# A minibinder against a THUMP domain-containing protein

The target is a THUMP domain-containing protein from Methanobacteriaceae, possibly a single domain of it.

Target sequence: MVLNKTLENTTDNLKNDVNSFDLMVTFKQGIGGSYPEKGGMNELELILKNMKSYYIKETEFYDVVTVDLTIEDAYNLIQELNKLSSKHIQKAVLIDAIVPSTMDQIINTALEVTSIKMSKKETFSIKCELRSKHLESLGEVINEIPSEVHKKLNLECVNENPDWIILIEEFGTKTAISIQHPDEIFINY

The site comprises an exposed strand edge, the helix beside it and several surrounding loops. The binder is a 64-residue miniprotein.

Starting design: MSDDDITLRVSDDAPPEIRDRLEEYLEFARRLQEGLPSNYRYTITVEAGSYSASIEIDVSREED

Predicted complex (target, then binder):
Amino acid sequence: MVLNKTLENTTDNLKNDVNSFDLMVTFKQGIGGSYPEKGGMNELELILKNMKSYYIKETEFYDVVTVDLTIEDAYNLIQELNKLSSKHIQKAVLIDAIVPSTMDQIINTALEVTSIKMSKKETFSIKCELRSKHLESLGEVINEIPSEVHKKLNLECVNENPDWIILIEEFGTKTAISIQHPDEIFINY
Amino acid sequence: MSDDDITLRVSDDAPPEIRDRLEEYLEFARRLQEGLPSNYRYTITVEAGSYSASIEIDVSREED
Repeated sequence: MVLNKTLENTTDNLKNDVNSFDLMVTFKQGIGGSYPEKGGMNELELILKNMKSYYIKETEFYDVVTVDLTIEDAYNLIQELNKLSSKHIQKAVLIDAIVPSTMDQIINTALEVTSIKMSKKETFSIKCELRSKHLESLGEVINEIPSEVHKKLNLECVNENPDWIILIEEFGTKTAISIQHPDEIFINY
Repeated sequence: MSDDDITLRVSDDAPPEIRDRLEEYLEFARRLQEGLPSNYRYTITVEAGSYSASIEIDVSREED
């Protein structure tokens, strides 16, 4: 497991001493004027209410939040969503790192996390979601990560059945980087 | 036919500024496909909803 590294980046001023991990949760944007952030927040709060300690942080996007909670509770949340699905929640995924939305920070951090989590002979695919209106500064990331991972770490990008998914989730000035097994991610559009 | 590798998901209530961003993402997607390294494939989804627009790019490597 790798999650201790993400805590070291953000945790120096925590008031509650829990082993918190950032979970990214996104909400479906409704058709016909529904309030997906309200419905999604209600569903999220319902799942979280029995958990010992959690903290929901907003982003500059109404449909994207992060949640501090224990790794066990994060996996239980993802597992519950995969079992029962959700009306309003679109994605739930553990975050390995949050970095400024720059090409160098994203590539270097993706390489670092990949080298920690993936072993030789394992395979990957990449899922990247961008929400910025200034895409040119980030476009090269999509081209460079697969070749850099292949060249520097000797790992294979594949079309189907990857061992790992490299997730790059940009939400404005910050980008979440996550490398997870496919069955440890909830995505339901 | 595929034009082919780009999927659109647009909400009926997406406001004009979000729909303008959709067009920027479509132009970006086309340029990205033109710069595609051989053996790689991009599967692209462009979404425009009530609050934001996004572009999702799945990157994989094709077998020979």

The binder's third strand pairs with the target's I126, C128 and L130, its helix lies against the target helix bearing I142, and the turn before its third strand meets the target's Q29. Every structure and every effect on binding here is a computational prediction, not a measurement. Each variant is made from the best design so far and compared with it, and changes always refer to the binder.

## The helix and the strands

The first variant combines L32N and E56L. The binder's helical L32 rests on the target's I142, while its E56, in the third strand, hydrogen-bonds to the target's Y189. With this pair, predicted binding gets much worse. No reliable bound arrangement emerges. Losing either the greasy contact or the hydrogen bond could be responsible.

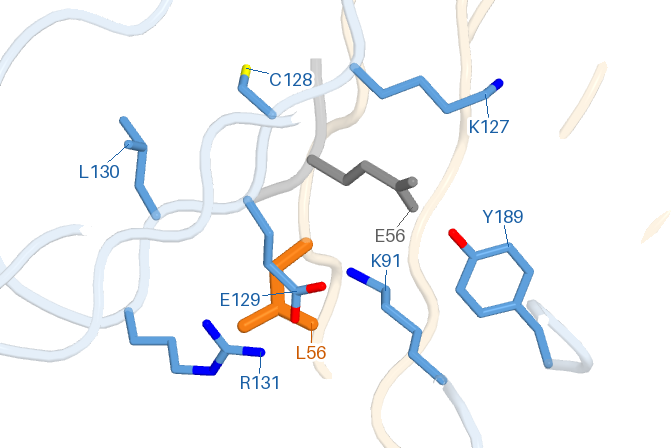
E56L near the target's K127, E129 and Y189, with the old side chain gray, the new one orange and target residues blue, as in all close-ups. These views use one predicted model apiece and draw its polar contacts as dashes; some don't hold up in repeat predictions, and the text doesn't count them.

Next come D13S, E47P and R61H. The binder's D13 grazes the target's G30 and G33, E47 sits near the like-charged target E129, and R61 forms a salt bridge with the target's E156 and leans on C157. The trio seems to diminish predicted affinity greatly. Again the binder finds no dependable placement. Proline lacks a backbone NH and may disrupt the second strand, though its effect is not isolated.

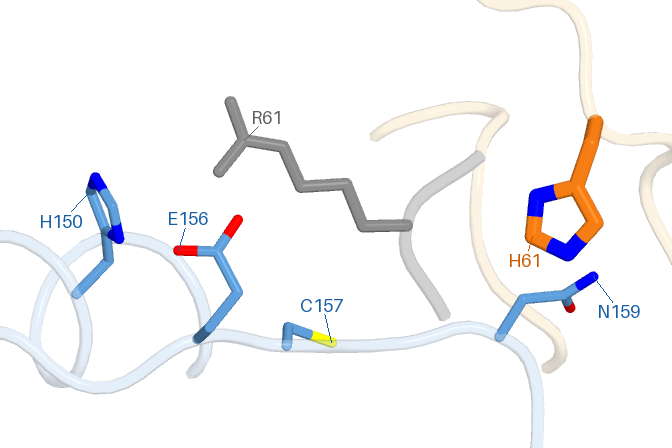
R61H laid onto the earlier design's pose, near the target's H150, E156 and C157.

G49E alters a glycine that ends the second strand and only brushes the target's Q29. If the binder is given this change, it is expected to bind far worse. The complex cannot be placed with confidence. So faint an original contact explains little, but a long, charged side chain may fit poorly at this turn.

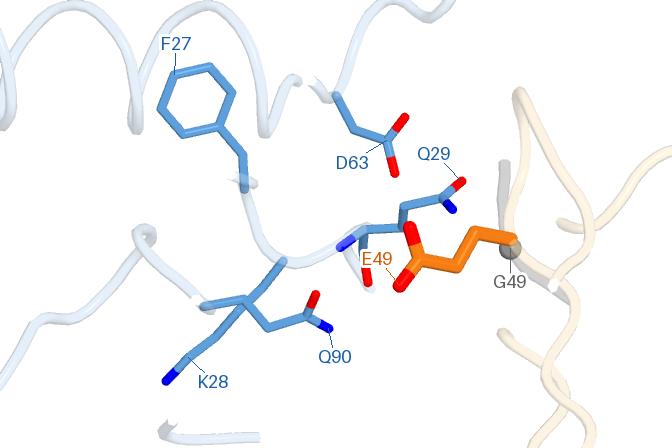
G49E laid onto the earlier design's pose, near the target's K28, Q29 and D63.

## The third strand beside V158 and Y189

R61A removes the arginine that reaches the target's E156 and C157. Predicted affinity improves over the best design so far, and the change is kept. A61 packs against the target's V158 and forms a backbone hydrogen bond with it. A small side chain probably lets the two backbones approach, which appears to be worth more than the salt bridge.

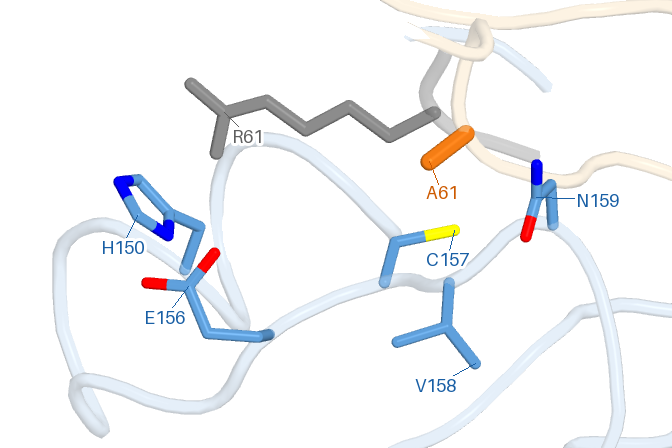
R61A beside the target's E156, C157 and V158.

E56R and S60T alter the same strand, where E56 hydrogen-bonds to the target's Y189 and S60 rests on its N159. The pair is predicted to be an improvement, and both are carried forward. R56 lies against the target's E129 and Y189, T60 keeps the N159 contact, and the binder's E24 gains a salt bridge to the target's K133. Arginine plausibly suits the acidic neighbor, and threonine favors strands, so either could contribute.

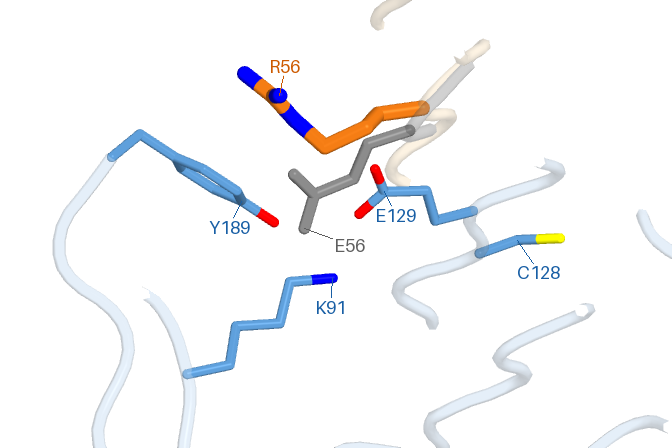
E56R beside the target's E129 and Y189.

## The turn beside Q29

S11N and Y51D change two loop residues. S11 skims the target's G30, while Y51 makes a backbone hydrogen bond to the target's Q29 and packs against Q29, P36, E37 and Y62. Carrying both, the modelled complex appears about as stable as the best design so far, which stays in place. N11 remains peripheral and D51 hardly reaches the target. The binder's helix gains some contacts and loses others, leaving it unclear why removing the ring costs so little.

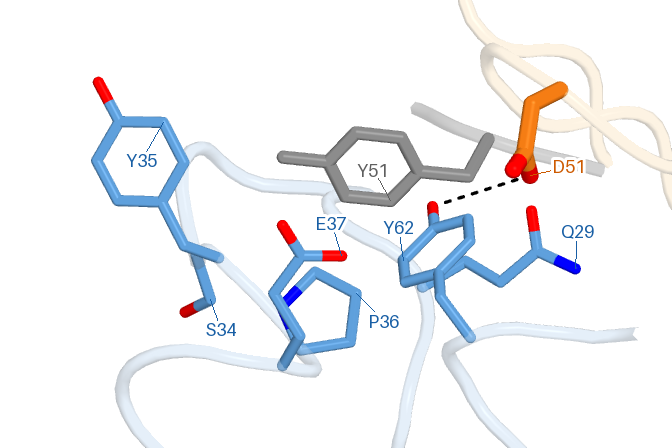
Y51D among the target's Q29, P36, E37 and Y62.

The next variant has G49T, S52N and E63D. G49 brushes the target's Q29, S52 hydrogen-bonds to it, and E63, near the binder's tail, rests on the target's N159. Here predicted binding stays about where it was, and nothing is kept. T49 packs on Q29, N52 turns to the target's F61 and D63, and the binder's new aspartate hydrogen-bonds to N159. Gains may offset the lost bonds to Q29. Position 49 evidently need not be glycine, at least in this combination.

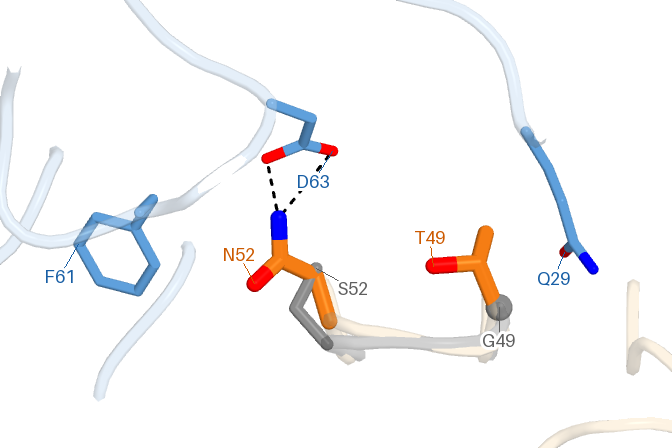
S52N and G49T near the target's Q29, F61 and D63.

## The third strand and outlying loops

D58T and A61M replace the binder's salt bridge to the target's K127 and the alanine paired with the target's V158. Together they seem to reduce computed affinity sharply. T58 makes only glancing contacts. M61 packs on the target's I126 and C157 but loses the backbone bond to V158, and the binder's L32 leaves I142. Both the missing charge and the added bulk are suspects.

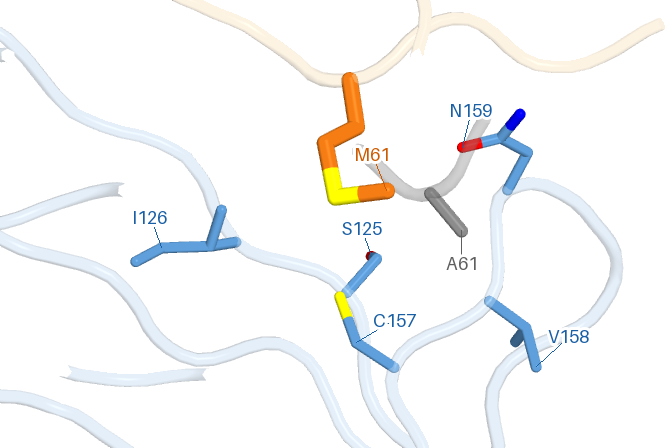
A61M near the target's I126, C157 and V158, with the old binder laid onto the new pose.

D13Y and A61E alter a loop residue grazing the target's G30 and, again, the alanine against V158. Given these, the binder is predicted to bind much worse. Y13 stays marginal, while E61 loses the V158 pairing and sits near the target's E156. Charge repulsion and size at position 61 are the likelier causes, consistent with that position preferring something small.

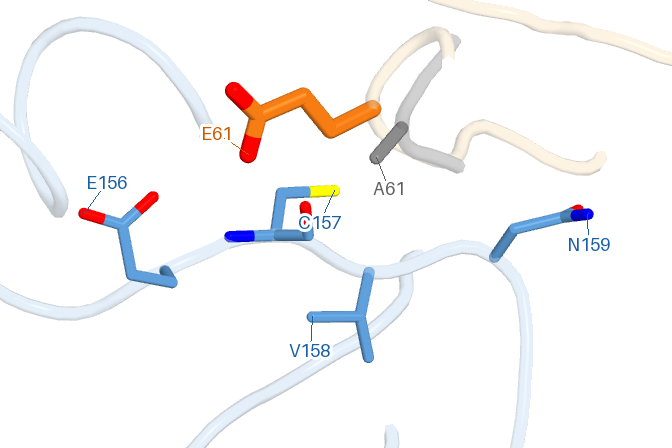
A61E near the target's E156 and V158.

S11R, G49D and T60A follow. S11 and G49 lightly touch the target's G30 and Q29, respectively, and T60 rests on its N159. Predicted affinity falls relative to the best design so far. R11 hardly engages, A60 still meets N159, and D49 hydrogen-bonds to the target's G30 backbone and Y62. However, the binder's L32 and L36 both lose the target's I142, suggesting that new polar bonds at the turn do not repay lost hydrophobic packing.

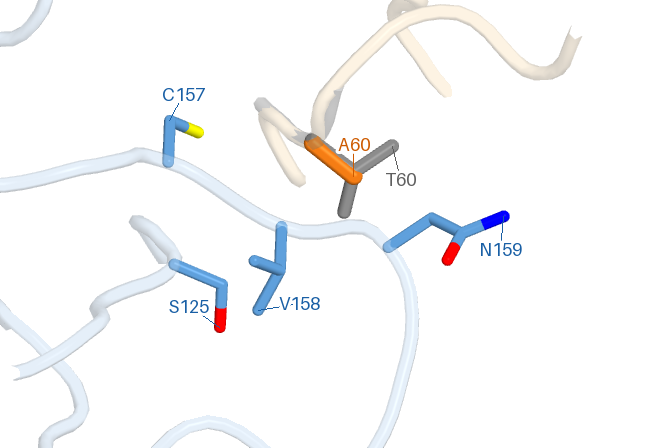
T60A beside the target's V158 and N159.

I57F comes with E63R. I57 pairs with the target's C128 backbone and packs against its L138 and I142, while E63 rests on its N159. The combination is a predicted setback. F57 keeps the pairing and I142 but trades L138 for packing on C128, and R63 makes no lasting contact. The ring may fit less well than isoleucine, or the loss at the tail may matter.

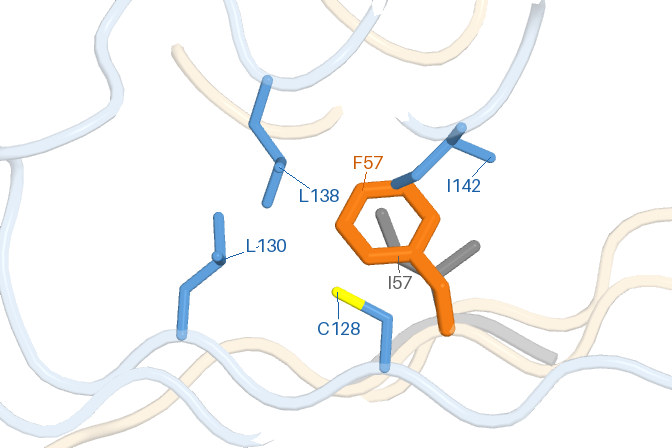
I57F among the target's C128, L130, L138 and I142.

## The helix face and the turn

Y25H and L32K both fall in the binder's helix. Y25 hydrogen-bonds to the backbone of the target's R131 and S132, and L32 packs on its I142. Carrying them, the modelled complex appears far less stable than the best design so far. No convincing bound structure results. Lysine is probably a poor partner for isoleucine, and histidine may not reach as tyrosine does.

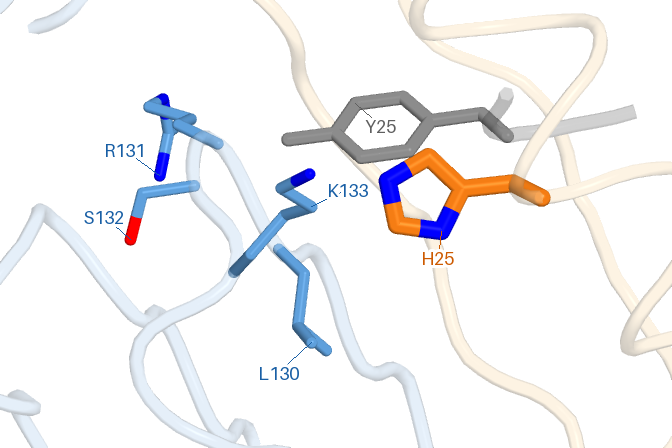
Y25H laid onto the earlier design's pose, near the target's R131, S132 and K133.

R21H, L36A and S52G are tried together. The helical R21 grazes the target's R131, the loop residue L36 touches its I142, and S52 bonds to its Q29 through both backbone and side chain. With these changes, predicted binding gets better, and all three are carried forward. H21 and A36 make no persistent contact, G52 keeps the backbone bond, and the binder's E63 gains a hydrogen bond to the target's N159. The contacts do not readily explain the gain, though glycine might ease the turn.

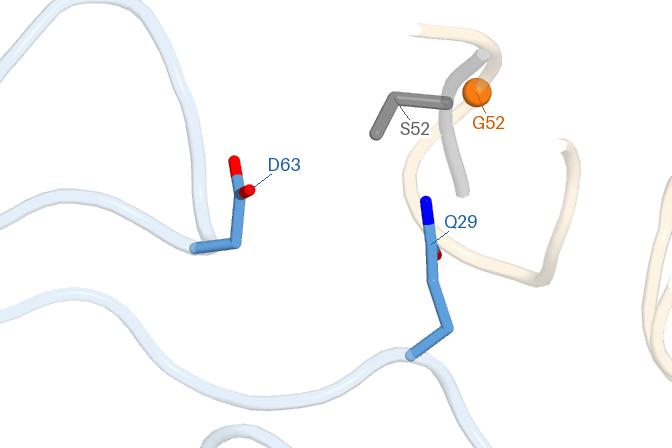
S52G near the target's Q29 and D63.

G52L, A53R and I55L change the start of the third strand. G52 bonds to the target's Q29, A53 skims its L130 and R131, and I55 pairs with the L130 backbone. The set seems to weaken predicted affinity. L52 gives up Q29 to pack on the target's F61 and D63, while R53 and L55 keep the earlier contacts. Bulk at the turn may be unhelpful, or leucine may support the strand less well than isoleucine.

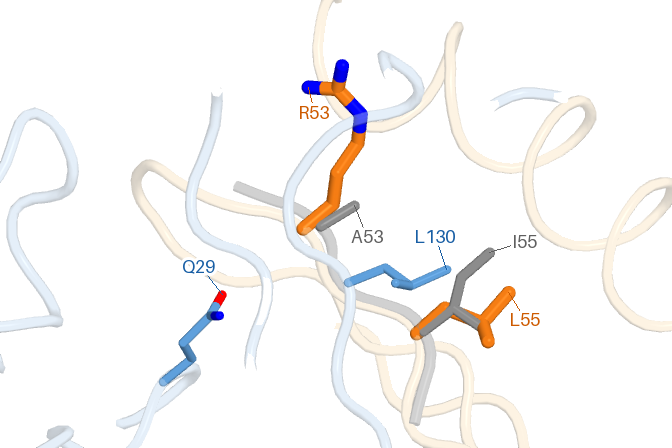
I55L and A53R near the target's Q29 and L130.

S50R replaces a turn residue that hydrogen-bonds to the target's Q29 and G30. Given this change, the binder is expected to bind about as before, so serine stays. R50 retains the backbone bond to Q29 and reaches the target's G33 backbone instead of G30, apparently an even exchange.

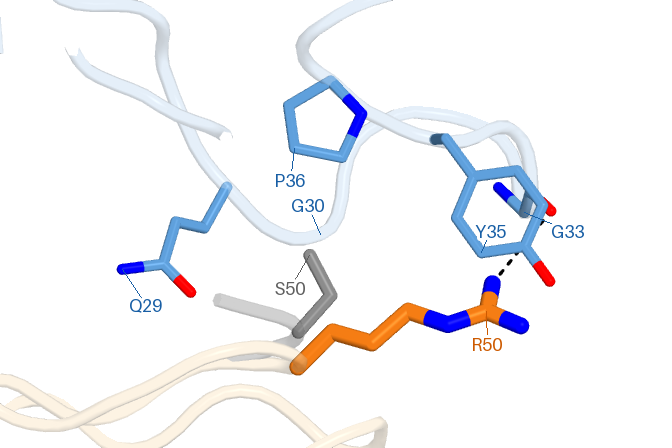
S50R beside the target's Q29, G30 and G33.

F28W, L32I and V59T span the helix and third strand. F28 has no stable contact at this stage, L32 packs on the target's I142, and V59 both pairs with and packs on the target's I126. Predicted affinity drops far below that of the best design so far. W28 reaches the target's K133 and E136, and I32 shifts to its G139. T59 keeps the backbone bond but loses the packing, and the binder's A61 parts from V158. A hydroxyl at this hydrophobic spot may loosen the strand's end, although the helix changes could also be responsible.

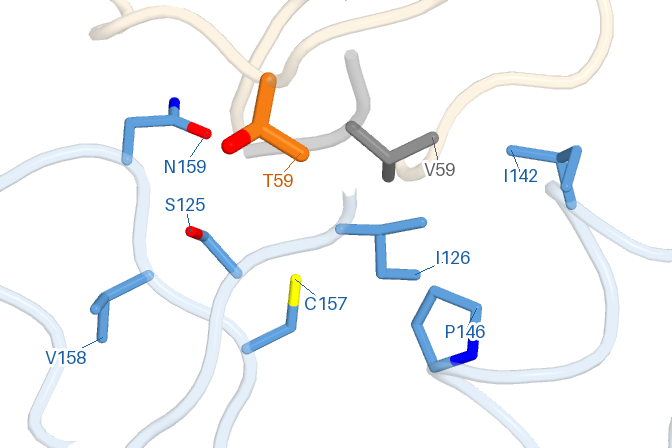
V59T near the target's I126, I142 and V158.

## What this target wants

The best design overall carries R21H, L36A, S52G, E56R, S60T and R61A. It is predicted to bind far better than the starting design, with a confidently modelled interface.

Final design: MSDDDITLRVSDDAPPEIRDHLEEYLEFARRLQEGAPSNYRYTITVEAGSYGASIRIDVTAEED

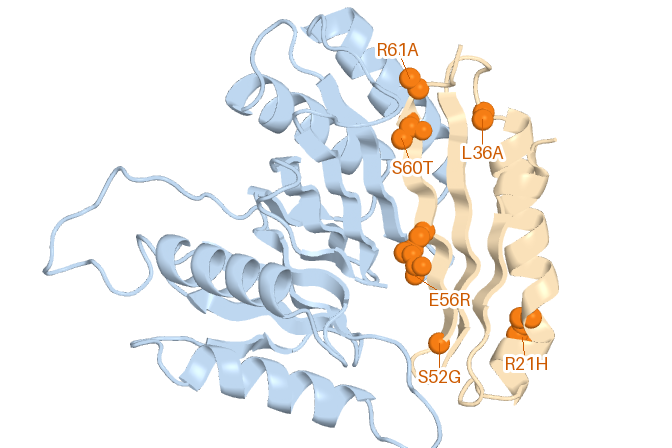
The final complex, with the target pale blue, the binder pale orange and side chains that differ from the start as orange spheres.

The predictions favor a binder strand whose I55, I57, V59 and A61 pair through their backbones with the target's L130, C128, I126 and V158. The clearest preference is for alanine at binder position 61. Positions 57 and 59 appear to suit branched hydrophobic side chains. On the strand's other face, the favored design places R56 by the target's E129 and Y189, D58 by K127 and T60 by N159.

Beside the strand, the binder's L32 and Y42 cover the target's I142, and its Y40 rests on P146 and C157. At the turn, binder positions 50 to 52 hold the target's Q29 largely through backbone bonds, and positions 50 and 51 tolerate quite different side chains.

The predictions argue against glutamate at binder position 49 and, from combined changes only, against bulky or acidic residues at 61, replacing L32, or giving up D58 or V59. Added contacts at the edges do not appear to compensate for disturbing the strand pairing and the hydrophobic packing beside it.